# Mutating a nanobody loop against Shewanella TusB

The target is the sulfurtransferase complex subunit TusB from Shewanella: MILHHIQTSTMSDDALNTCLRYIHPTDSILLSSDAVNCLLQTQWQQRLANIKLFVLQDDLVARGLFERLMMLANKTASSFDIIDYSQFVEQSLLHDKVITW

The starting binder is a 126-residue nanobody: EVQLLESGGGEVQPGGSLRLSCAASGFTISDRVMSWYRQAPGKQREWVSTIYVDGSTEYAESVKGRFTISRDNAKNTLYLQMSSLRAEDTAVYYCAATKPRLFGGVTPSESYFKYWGQGTLVTVKP

Folding the sequences together gives this model.
């Protein structure tokens, strides 16, 4: 069980695409930094729909995306957790390892 | 099916106490930010209190020191213990839950809450 950490925008590189080619069904994805923007796009909402997904709260707030993402979460079937750094540490300890892409 | 069911409302004298309950089904309350809101006749719904996933709590200034939010995870039930009640506390009280789990110290906006109960009426006699 691996926690996959994605930090870059899908507009800047292929990190998330590459991660999805290698991900196992029991793995989790953490979106931080510019990667949090991908959830605004329907394509990525659909591709991530069946994956356990974490999103860092501080990065949403810093980009002015928190309210928009909360409203989006309420309108879709997608499920994700908005976590802080303390919860990120806890999840890192619960997974066998962390891979940063 | 997600449901929130409030109970424990009723009539009380000024200075009295009531405990409201909100029984949740279809999700685990310890995984959600949970809040109490209230709406007096002819007024907008107002925030009362929030309990976060980590167990930390926040209160509106108008109720601080008089109300206590808590939860019993084994019963999947949210509580609002109200004391020193005043006529201004007369309202329909609602419990609400977010869909995503949230951490941090920012009070969620009312629009963040996906799930709402039907409400329970609290009347503080004049």
């Amino acid at each position: 069980m691996i926690l996959h950490h994605i930090q870059t925008s899908t507009m800047s590189d292929d990190a998330l695409n590459t991660c999805l080619r290698y991900i196992h069904p029991t793995d989790s994805i953490l979106l931080s930094s510019d990667a949090v923007n991908c959830l605004l796009q329907t394509q990525w909402q659909q591709r991530l729909a069946n994956i356990k997904l974490f999103v860092l709260q501080d990065d949403l707030v810093a980009r002015g995306l928190f309210e928009r993402l909360m409203m989006l979460a309420n309108k879709t079937a997608s499920s994700f957790d908005i976590i802080d750094y303390s919860q990120f540490v806890e999840q890192s300890l619960l997974h066998d390892k962390v891979i940063t892409w | 099916e997600v449901q929130l069911l409030e109970s424990g409302g009723g009539e009380v004298q000024p200075g009295g106490s009531l405990r409201l309950s909100c029984a949740a089904s279809g999700f685990t309350i310890s995984d959600r930010v949970m809040s109490w809101y209230r709406q007096a006749p002819g007024k907008q719904r107002e925030w009362v209190s929030t309990i976060y996933v980590d167990g930390s709590t926040e209160y509106a200034e108008s109720v601080k020191g008089r109300f206590t939010i808590s939860r019993d995870n084994a019963k999947n039930t949210l509580y609002l213990q109200m004391s020193s009640l005043r006529a201004e506390d007369t309202a329909v009280y609602y419990c609400a839950a977010t869909k995503p789990r949230l951490f941090g110290g920012v009070t969620p906006s009312e629009s963040y809450f996906k799930y709402w109960g039907q409400g329970t009426l609290v009347t503080v006699k004049p």

The site on TusB combines a helical surface, including F66, E67, M70 and N74, with a strand carrying D81, I82 and I83. The nanobody meets it through its CDR3 loop, with P100, L102 and Y112 against the target's M70, and R101 and F103 along the strand.

Numbering is sequential along each chain, not an antibody scheme; every residue named from 98 upward is the binder's, and the rest are the target's. All structures and binding effects here are computed, and none has been measured. Each variant is compared with the baseline, the best design so far.

Variant 1. Q: What's the predicted binding outcome of P100I with K114N? A: A reduction. In the baseline, P100 rests against the target's M70, A73 and I82, while K114 touches N74 and hydrogen-bonds to its backbone. The variant cannot be placed reliably on the target, and neither mutation can be blamed alone. The starting design stays.

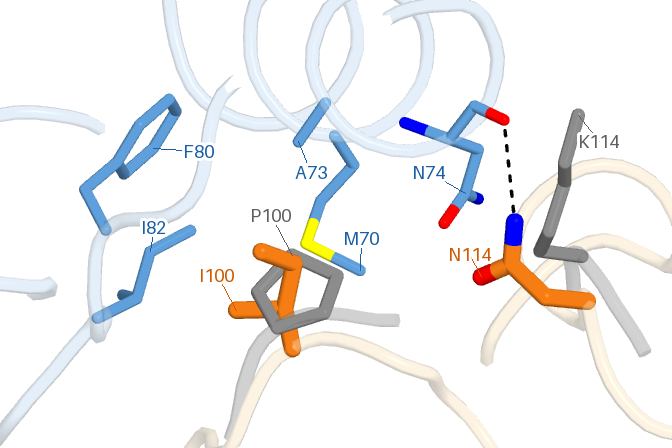
P100I and K114N near target M70, A73, N74 and I82, with old side chains gray, new ones orange and target residues blue. These views use one predicted model apiece and draw its polar contacts as dashes; the text counts only contacts that most of the models share.

Variant 2. Q: Does P100V leave the predicted affinity intact? A: No, it increases. Valine keeps proline's contacts with the target's M70 and I82 and trades A73 for F80. A small, branched hydrocarbon probably fits this nonpolar patch better than the proline ring does. P100V joins the baseline.

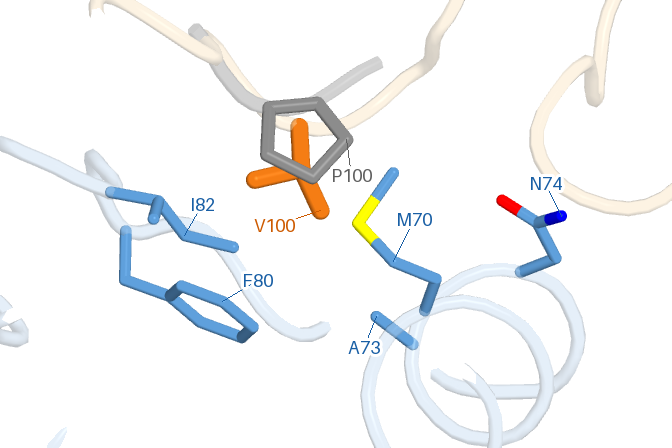
P100V among target M70, A73, F80 and I82.

Variant 3. Q: Is modelled binding increased, decreased or unchanged by F103L? A: Decreased. F103 lies against the target's D81, I83 and Q87. Leucine retains the main-chain hydrogen bond with I82 and still touches Q87, but loses D81, I83 and a backbone hydrogen bond to Q87. The broad ring seems to cover this strand better, and it stays.

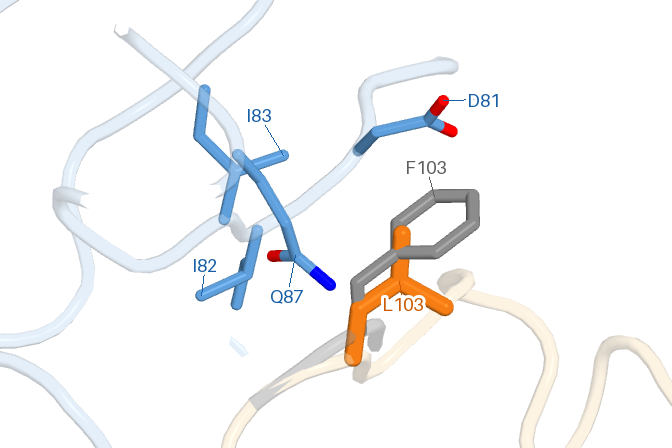
F103L beside target D81, I82, I83 and Q87.

Variant 4. Q: Is G105R likely to hurt the interaction? A: No, it is predicted to help greatly. G105 only grazes the target's Q57, whereas R105 hydrogen-bonds to it through its backbone. The binder's K99 loses a bond to the backbone of target S78. The arginine side chain has no evident partner, so the gain may come from a change in loop shape. G105R is carried forward.

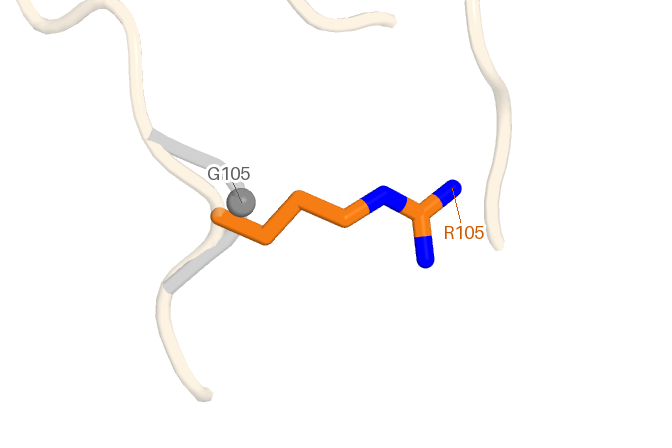
G105R, with no target residue near enough to be drawn.

Variant 5. Q: What does G104N do to predicted binding? A: It brings a large reduction. G104 sits just within reach of the target's Q57, I82 and D84. Asparagine presses against Q57 and D84, and the binder's K99 regains its bond to S78. Added contacts don't explain a loss; perhaps the loop needs glycine's small size or backbone freedom. The baseline holds.

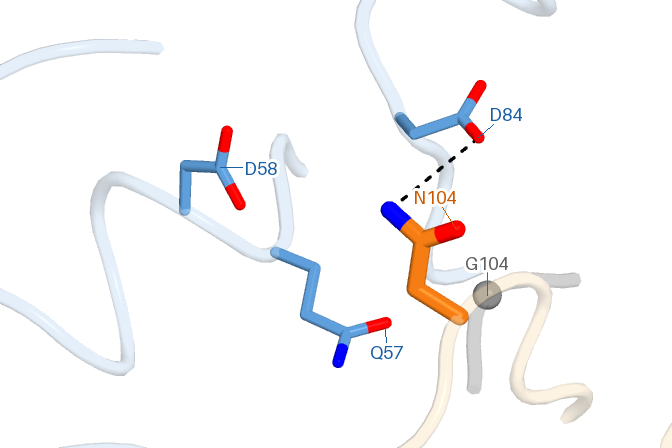
G104N near target Q57, D58 and D84.

Variant 6. Q: Is computed affinity preserved with R101E and K114N? A: No, it drops sharply. The baseline's R101 forms a salt bridge with the target's D81, and K114 bonds to N74. Glutamate could repel D81, but the variant has no dependable modelled arrangement to inspect. K114N, also present in variant 1, may share the blame. Neither mutation is kept.

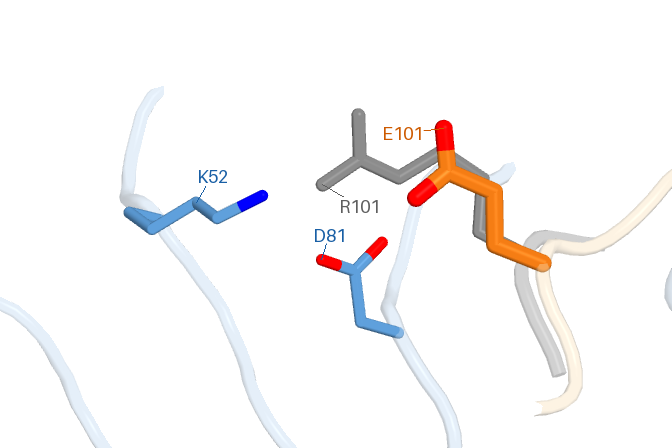
R101E with target K52 and D81.

Variant 7. Q: Does R101Y leave predicted binding increased, decreased or unchanged? A: Decreased. Tyrosine gives up the salt bridge to the target's D81 while reaching I83 and hydrogen-bonding to Q87. Its neighbors shift too: V100 loses I82, and F103 trades D81 and I83 for D84. These losses apparently outweigh the gains, including relief from the nearby positive charge of target K52. Arginine stays.

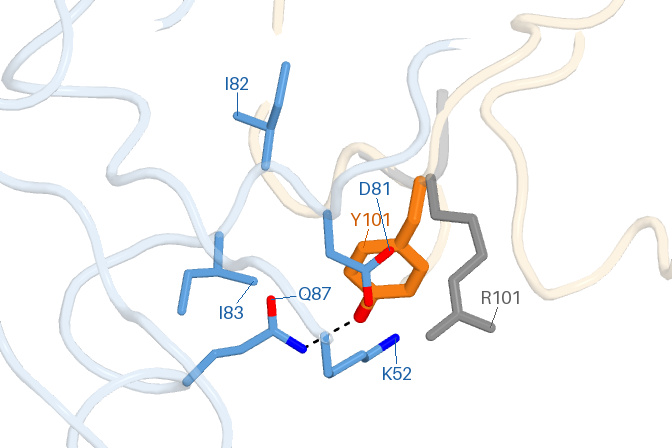
R101Y alongside target K52, D81, I83 and Q87.

Variant 8. Q: Should we expect S111T to hurt the interaction? A: No, it is predicted to stay about the same. Both residues hydrogen-bond to the target's E67, touch M71 and bond to N74 through their backbone. Threonine preserves the hydroxyl, and its extra methyl seems to add little. The baseline keeps serine.

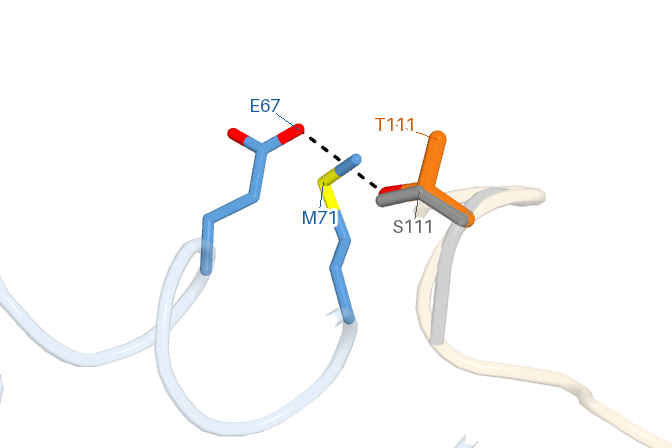
S111T next to target E67 and M71.

Variant 9. Q: What's the modelled binding outcome of F103K? A: A reduction. Lysine still lies along the target's D81 and I83 and adds a salt bridge to D81, while a backbone hydrogen bond replaces the packing against Q87. The new charge pair seems a poor exchange for the aromatic surface, so F103 remains.

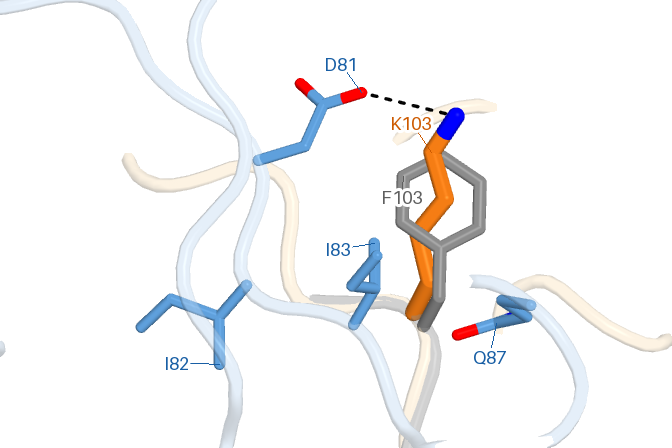
F103K beside target D81, I82, I83 and Q87.

Variant 10. Q: Does V100F leave predicted affinity intact? A: No, it falls steeply. Phenylalanine keeps the target's M70 and F80 and reaches A73 and S79, but loses valine's contact with I82. The ring is probably too bulky to settle where valine does, between helix and strand. Valine stays.

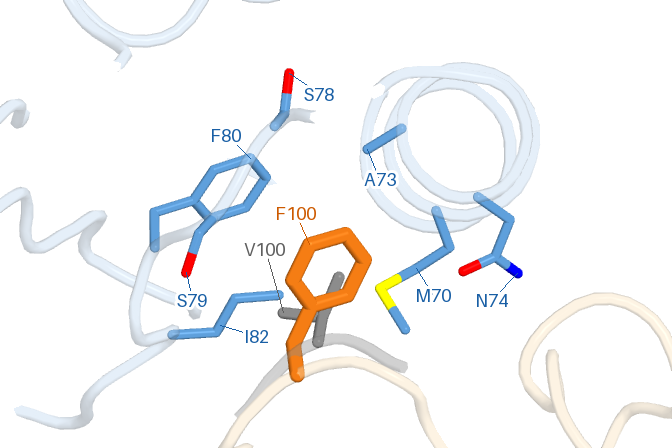
V100F among target M70, A73, S79, F80 and I82.

Variant 11. Q: Is computed binding increased, decreased or unchanged with F103N? A: Greatly decreased. Asparagine holds the main-chain bond with the target's I82 and touches I83 and Q87, but no longer meets D81. Small and polar, it likely replaces even less of the ring's surface than leucine or lysine does. The baseline is unchanged.

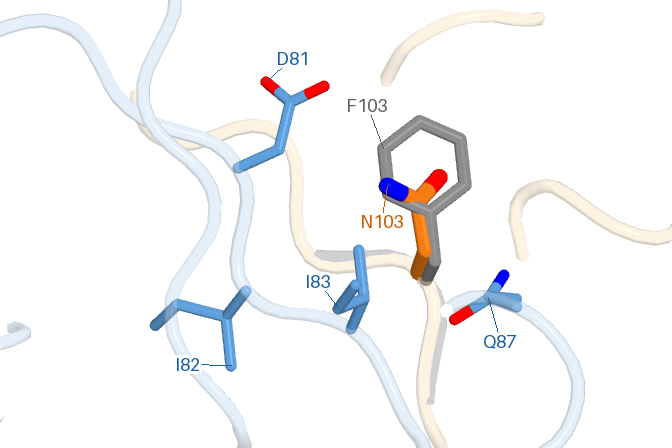
F103N with target D81, I82, I83 and Q87.

Variant 12. Q: Are L102V and S109R together likely to hurt the interaction? A: No, they are predicted to help. V102 keeps leucine's contacts with the target's F66 and I82 and adds M70. S109 has no lasting partner, whereas R109 forms a salt bridge with target E67, which the binder's S111 now also packs against. Either hydrophobic fit or charge pairing could be responsible. Both mutations enter the baseline.

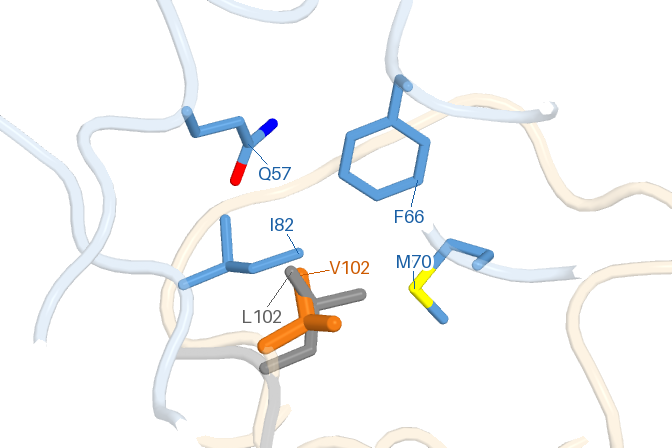
L102V near target Q57, F66, M70 and I82.

Variant 13. Q: What happens to predicted binding with G104R? A: A large reduction. Where glycine makes only glancing contact, arginine leans on the target's Q57 and D84 and forms a salt bridge with D58. However, the binder's R105 loses its bond to Q57, and S111 its packing against E67. Fitting the side chain in may displace the loop. Glycine stays.

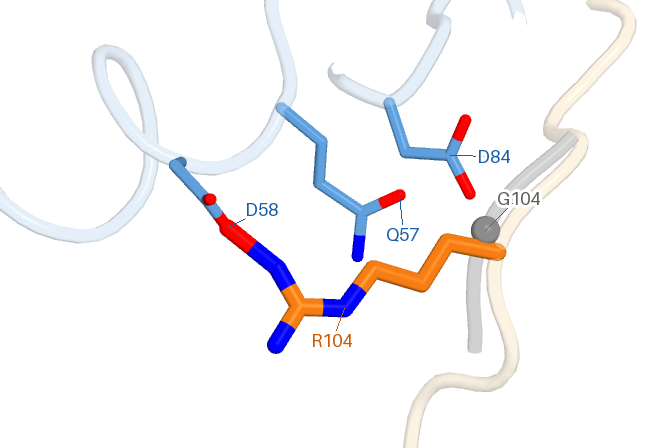
G104R near target Q57, D58 and D84.

Variant 14. Q: Does modelled affinity hold with R101K plus G104R? A: No, it drops heavily. K101 touches the target's D81 but lacks arginine's salt bridge. R104 again pairs with target D58, with the same losses at R105 and S111. Since G104R alone is already very costly, lysine's share is unclear. Neither is adopted.

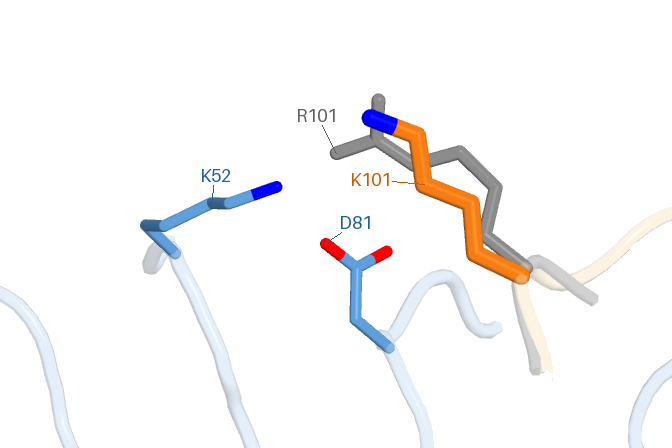
R101K with target K52 and D81.

Variant 15. Q: Is predicted binding increased, decreased or unchanged by G104D? A: Decreased. Unlike glycine, aspartate packs against the target's D84 and brings a negative charge close to both D58 and D84. Repulsion may contribute, but neutral and positive replacements fare badly too, which suggests that losing glycine is the shared problem. The baseline stands.

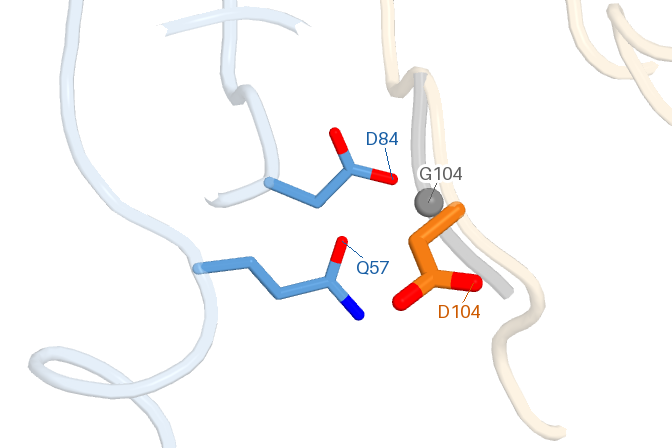
G104D beside target Q57 and D84.

Variant 16. Q: Is G104A with V106I likely to hurt the interaction? A: Yes, the prediction is weaker binding. A104 skims the target's Q57 and D84 without glycine's light touch on I82, and I106 meets F66 as valine does. Farther along, the binder's S111 loses its hydrogen bond and packing with E67. This fits a preference for glycine at 104, though V106I may contribute. Neither is kept.

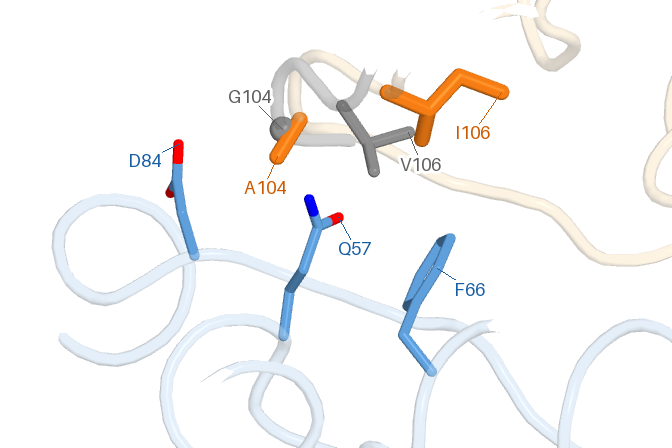
G104A and V106I near target Q57, F66 and D84.

The best design overall is variant 12, carrying P100V, L102V, G105R and S109R. Its interface is modelled with confidence, and its predicted binding is far better than the starting design's.

Its sequence is: EVQLLESGGGEVQPGGSLRLSCAASGFTISDRVMSWYRQAPGKQREWVSTIYVDGSTEYAESVKGRFTISRDNAKNTLYLQMSSLRAEDTAVYYCAATKVRVFGRVTPRESYFKYWGQGTLVTVKP

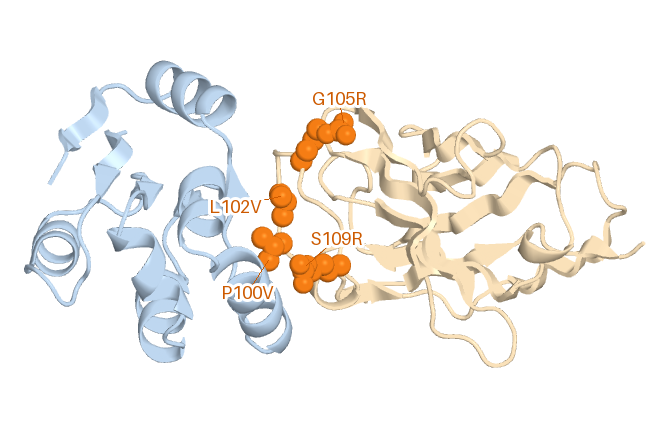
The whole final complex, with the target pale blue, the binder pale orange and side chains that differ from the start as orange spheres.

What does TusB want from a binder? The predictions favor compact hydrophobic residues against its F66, M70, F80 and I82 patch: valine at binder position 100, and valine at 102 in combination with an R109 that pairs with target E67. Along the target's strand, they favor arginine at 101 for the D81 salt bridge and phenylalanine at 103, both with main-chain bonds to I82. Near target Q57, they favor glycine at 104 followed by arginine at 105. Serine and threonine serve about equally at 111.

The predictions argue against a bulky ring at 100, giving up the salt bridge at 101, swapping the ring at 103 for leucine, lysine or asparagine, and adding a side chain at 104, even one that makes new contacts.